Side-chain swaps in a minibinder against a Limnochorda pilosa transporter

The target is a transporter from Limnochorda pilosa, and the sequence used here may be one domain of it. The site spans an acidic helical face with exposed nonpolar side chains, a short acidic stretch beyond it, and neighbouring strands.

Target sequence: MGRAPDTGLSREVTRALQQDEGLAPYGLRADVVDGVARVQGLVESLAEQRHMEEVVRSVPGVKGYEGAVSISTDGTVDDADVEMEVAEELGKLPFGDDVTPQVSRGTVTLFGTVPDREAARQAEAAAARARGVTGVTSRLRADAEVLTPEETFHGQVRNDADSRNEPRPEPTRPRPGANPS

The starting binder has 73 residues: MSRDSERYLRLYGFYARQLERFIEEHGEEIREELEEFYRERVKYYLENKGEEPDRARLVAAMEVKKYALNNYQ

Predicted structure:
Amino acid sequence: MGRAPDTGLSREVTRALQQDEGLAPYGLRADVVDGVARVQGLVESLAEQRHMEEVVRSVPGVKGYEGAVSISTDGTVDDADVEMEVAEELGKLPFGDDVTPQVSRGTVTLFGTVPDREAARQAEAAAARARGVTGVTSRLRADAEVLTPEETFHGQVRNDADSRNEPRPEPTRPRPGANPS
Amino acid sequence: MSRDSERYLRLYGFYARQLERFIEEHGEEIREELEEFYRERVKYYLENKGEEPDRARLVAAMEVKKYALNNYQ
């Protein structure tokens, strides 16, 4: 004896997904069982998948989200191609040269030292926008403590990045793009 | 050989700058090992995979960065 989907809530979640301007092209559909939504379909980026989850969780009556919509790797054939997409997104940031991506099976790990926690979040968001990325893991260190509005708002300090309070190394100066041989 | 070559060269520059900083931080003595690894990987992509030269150099640079991080943390 299996649990039947909540037809009404399933319809409401599906409607929310299909009415969202950024997600509508994907034709996403949802089934909700015991308040837990599962969505079927494909999106093109981790950022879109995260947005889809936010939309789903915003529907009154949804208690959770189980599993992930698949992220299309259309046009991206291996980890090197995905890493190139990530490097392009990082290159748009003023501190991007301080962030090194490594990609394995679509999961990006970010290494480096950035000016503050906001920069770390921007680097993570940039990686999430890259085609073919299915997950982001941060190994970034922040040079300075920065209280975010959320942390100040709640009277809490998030210390994960700040617990690595090692002295900042002197920045490496860029060299002209000589090709090692 | 293609309009992709400009992209590959730009991305190569991204990794080359990071590798130079890595060498400055860890000492010049690691340079020869990293350059030898790079040359072997370029050769592999050119000869075994038939890659376009600019792409082969870029992918090799990406792999050298991984090698460096794995061996010189």

Binder helix 1 runs past target A87 and E88 toward D97, while binder helix 3 lies over target M84 and reaches the strand at T100 and Q102. Every swap is made in the binder and judged against the best design so far. All structures and outcomes here are computed, and none has been tested in the laboratory.

Trial 1 combines L11D and L58F, and the binder is far less likely to bind, by the model. Originally L11 rests against target M84, A87 and E88, and L58 against M84; the variant has no reliable pose. Aspartate would bring negative charge to a nonpolar patch ringed by acids, and phenylalanine may crowd the methionine. Either could be responsible.

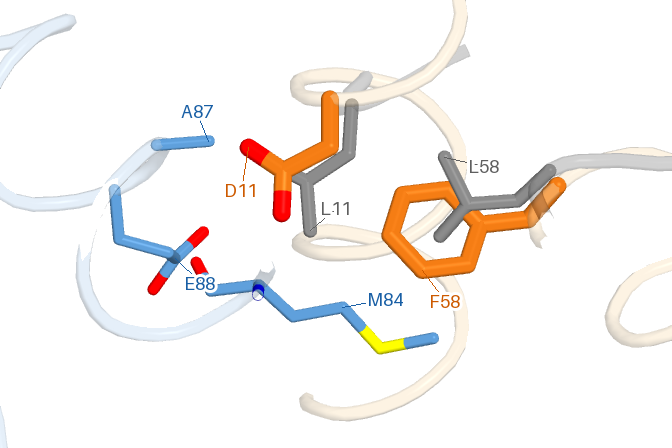
L11D and L58F on the earlier pose near target M84, A87 and E88, with old side chains gray, new ones orange and target residues blue. Each close-up shows one of several predicted models, with close polar atoms joined by dashes; the description keeps to bonds found in a majority of the models.

Trial 2 pairs L11I with Q18H, and the modelled interaction gets much weaker. I11 keeps target M84 and E88 but loses A87. H18 retains the glutamine's hydrogen bonds to target T100 and the backbone of D97 and V99, but stops packing against T100. The binder also shifts, suggesting that shape matters at one or both positions even when the chemistry is similar.

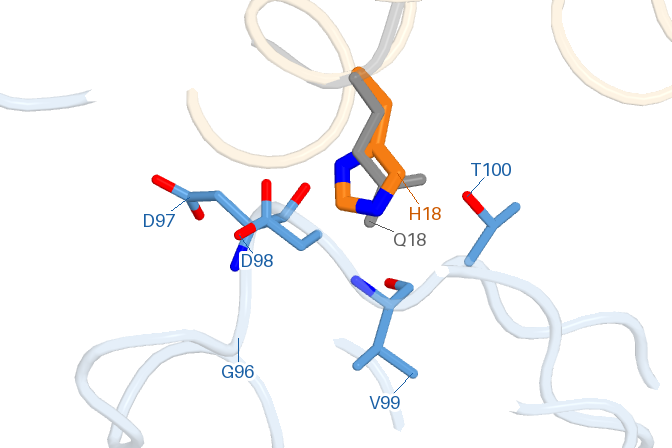
Q18H beside target D97, V99 and T100, with the old binder laid onto the new pose.

Trial 3, R55Q with L58F, is predicted to be strongly deleterious. Both original side chains on helix 3 touch target M84, and R55 forms a salt bridge with D81, which neutral glutamine cannot do. No dependable pose emerges, so the lost charge and the added bulk both remain suspects.

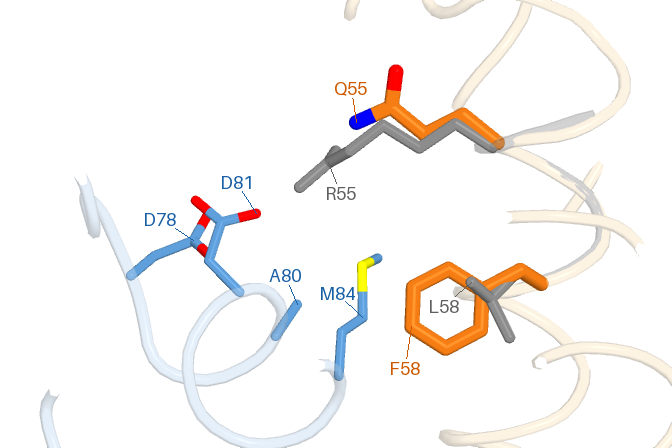
R55Q and L58F on the earlier pose near target D81 and M84.

Trial 4 makes the single swap K66R, and the binder is predicted to bind more tightly. The lysine forms a salt bridge with target E83 and lies against Q102. Arginine keeps the Q102 packing and adds a hydrogen bond there, though the salt bridge goes, as does the bond from binder R21 to the target D97 backbone. Its longer reach and broad hydrogen-bonding group may suit the polar strand. K66R is carried forward.

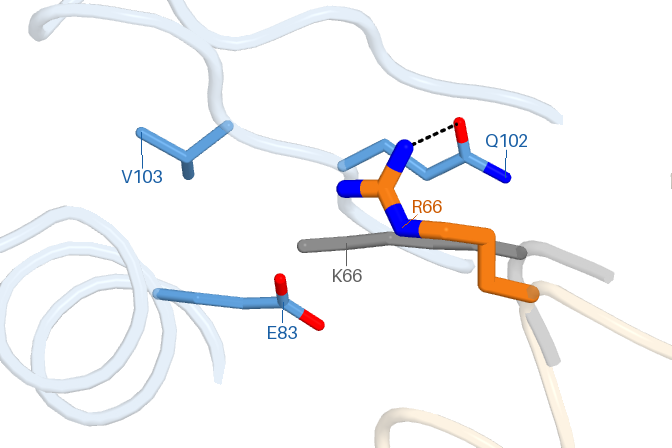
K66R with target E83, Q102 and V103.

With V59F and M62H in trial 5, the model makes binding far less likely. V59 only grazes target M84, whereas M62 fits against A80, E83 and M84. The variant cannot be placed with confidence. Plausibly, a rigid polar ring replaces flexible methionine poorly, or the phenylalanine finds too little room.

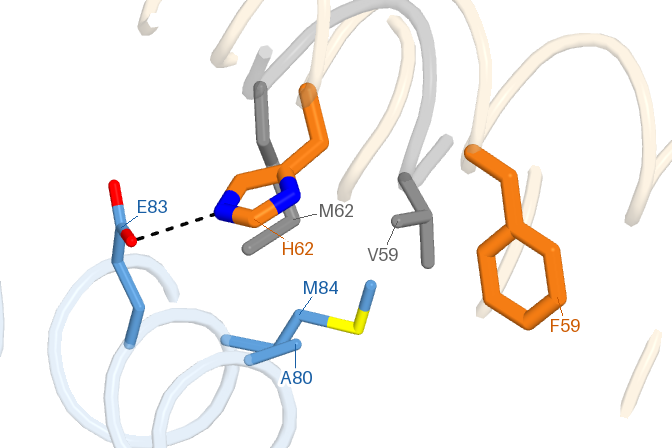
M62H and V59F near target A80, E83 and M84.

Trial 6 tries L69Y, which is predicted to be neutral. Leucine on helix 3 contacts target T100; tyrosine also reaches F111, and the pose moves. The extra contact brings no clear benefit, and leucine stays.

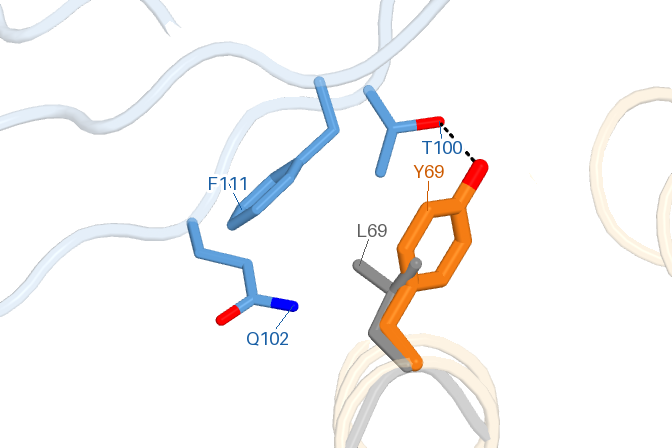
L69Y near target T100, Q102 and F111, with the old binder laid onto the new pose.

Trial 7 brings R10N and Y15N to helix 1, and predicted binding is far weaker. R10 has a salt bridge to target E88, while Y15 hydrogen bonds to E83 and covers A87. Short, neutral asparagines supply neither the charge nor the ring, which may be why the model finds no convincing pose.

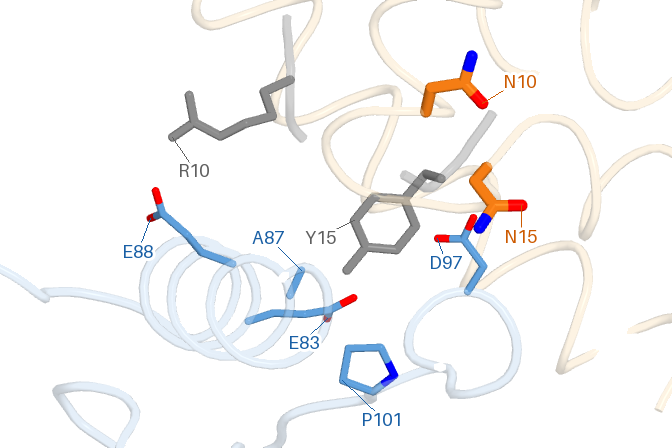
Y15N and R10N on the earlier pose near target E83, A87 and E88.

In trial 8, R7Q alone makes the modelled interaction weaker. Arginine forms salt bridges with target E85 and E88, whereas glutamine only hydrogen bonds to and lies against E88. The pose shifts and binder R66 gains a salt bridge to target E83, apparently without making up the loss. This points to a need for positive charge at position 7.

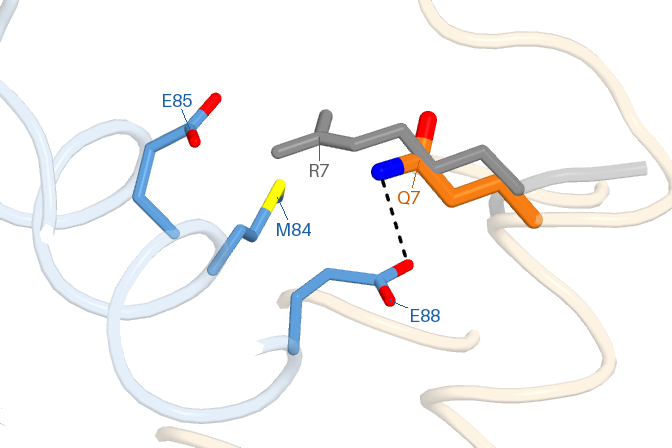
R7Q with target M84, E85 and E88.

Trial 9 joins Y45H and K65M, and the pair is predicted to be beneficial. Position 45, on helix 2, has no lasting target contact before or after. M65 keeps the lysine's packing on target T100 and gives up its hydrogen bond. An uncharged chain may sit more comfortably there, but neither swap is tested alone. Both are kept.

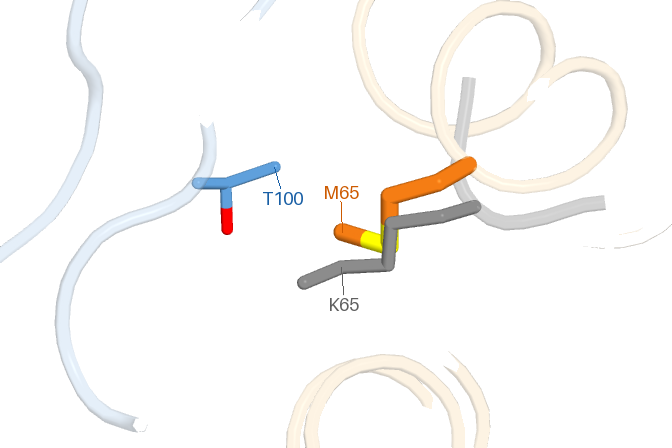
K65M beside target T100.

Trial 10 adds I23V and N70Q, and the binder is more likely to bind, by the model. Neither residue at position 23 holds a contact with the target, and Q70 loses the asparagine's faint touch on target Q102. The pose shifts, but the contacts do not explain the gain. Both swaps enter the best design so far.

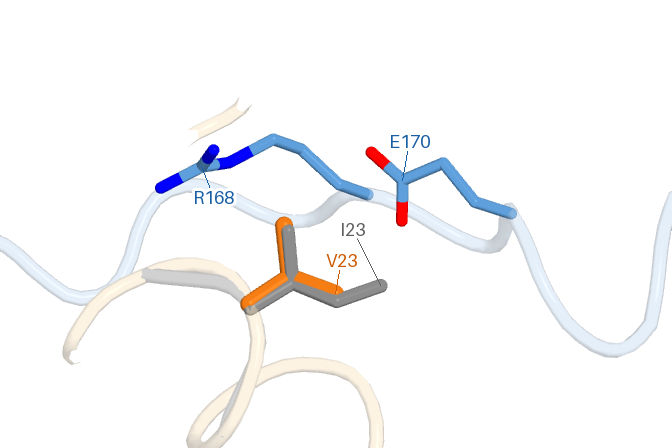
I23V with target R168 and E170, with the old binder laid onto the new pose.

Trial 11 tests F14L, and the binder is predicted to bind more weakly. The ring on helix 1 packs against target A87, L90 and P101; leucine loses these and touches D97 instead. In the shifted pose, binder R7 reaches target M84 and binder V59 reaches target A80. The smaller side chain seems unable to span the nonpolar patch between helix and strand.

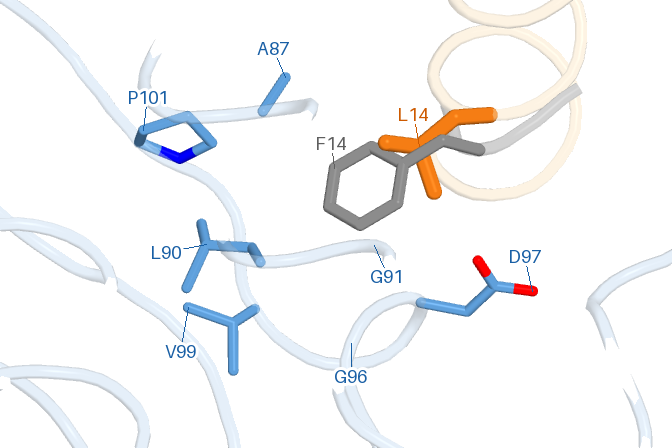
F14L with target A87, L90, D97 and P101.

For E35R with L58Y, in trial 12, the prediction is strongly deleterious. E35 on helix 2 has no steady partner on the target, L58 sits against target M84, and the variant lacks a trustworthy pose. Every aromatic tried at position 58 accompanies a large drop, suggesting limited room, although each comes with another swap.

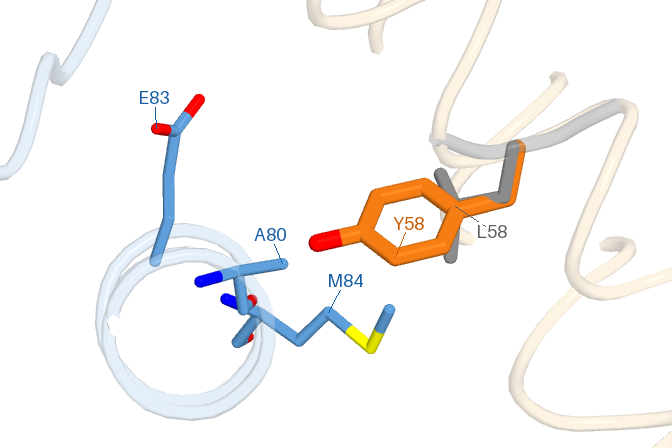
L58Y on the earlier pose near target A80, E83 and M84.

Trial 13 combines Y15F and L69F, and the modelled interaction is about unchanged. F15 loses the hydrogen bond to target E83, keeps A87 and gains P101. F69 adds target Q102 to the T100 and F111 contacts that leucine now makes, and binder F14 reaches target G96 as the pose adjusts. The tyrosine hydroxyl may be dispensable, or new packing may offset its loss. Neither swap is kept.

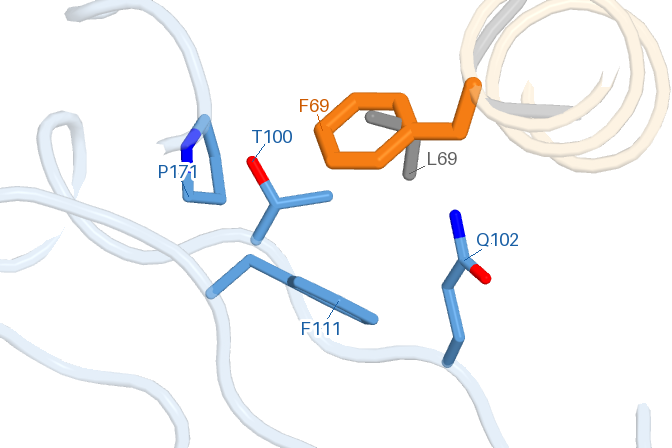
L69F near target T100, Q102 and F111, with the old binder laid onto the new pose.

Trial 14, E24D with R57L, is predicted to be neutral. Neither position engages the target steadily in either form. The pose moves and binder R21 regains its bond to the target D97 backbone, without evident benefit, so the best design so far stands.

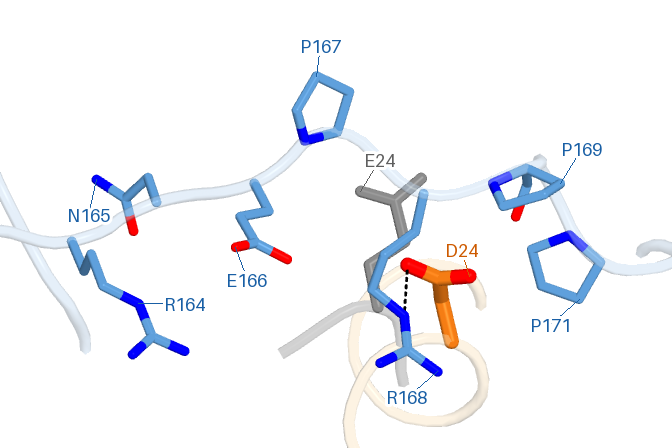
E24D with target residues R164 to P169 and P171.

Trial 15 makes Y15M and E24L, and the binder is less likely to bind, by the model. Position 24 remains out of steady contact. Methionine merely brushes target E83, losing the tyrosine's hydrogen bond and its packing on A87. The pose shifts: binder F14 trades target P101 for D97, and binder L69 trades target T100 for Q102. Together with the asparagine and phenylalanine variants, this suggests that the ring matters at position 15, though none isolates it.

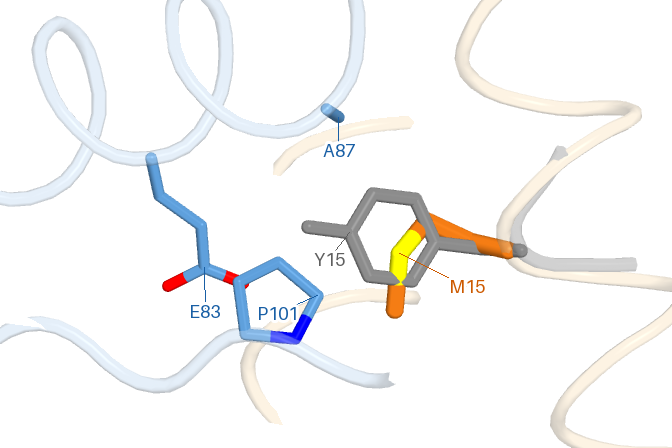
Y15M with target E83, A87 and P101.

The best design overall comes from trial 10 and carries I23V, Y45H, K65M, K66R and N70Q. It is far more likely to bind than the start, by the model, and its predicted interface is confident. Here binder R66 forms a salt bridge with target E83, packs against Q102 and hydrogen bonds to the V103 backbone.

Final sequence: MSRDSERYLRLYGFYARQLERFVEEHGEEIREELEEFYRERVKYHLENKGEEPDRARLVAAMEVMRYALQNYQ

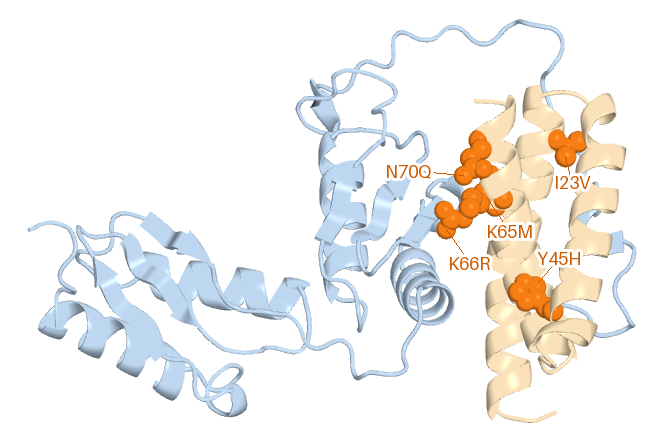
The final complex, with the target pale blue, the binder pale orange and side chains that differ from the start as orange spheres.

The predictions favor a nonpolar core bordered by positive charge. Binder L11, L58 and M62 cover target M84, while F14 and an aromatic at position 15 cover target A87, with F14 extending to L90 and P101. Binder Q18 hydrogen bonds along target D97 to T100. Around them, binder R7 and R10 meet target E88, R55 meets D81, and R17 and R21, never swapped, meet D97 and D98. Single swaps support arginine at positions 7 and 66 and phenylalanine at 14, while position 69 tolerates a ring without gain.

The predictions argue against removing the charge at binder position 7 or shrinking position 14. With less certainty, because the swaps come in pairs, they also disfavor aspartate or isoleucine at 11, histidine at 18 or 62, aromatics at 58 or 59, losing the ring at 15, and neutral residues at 10 or 55.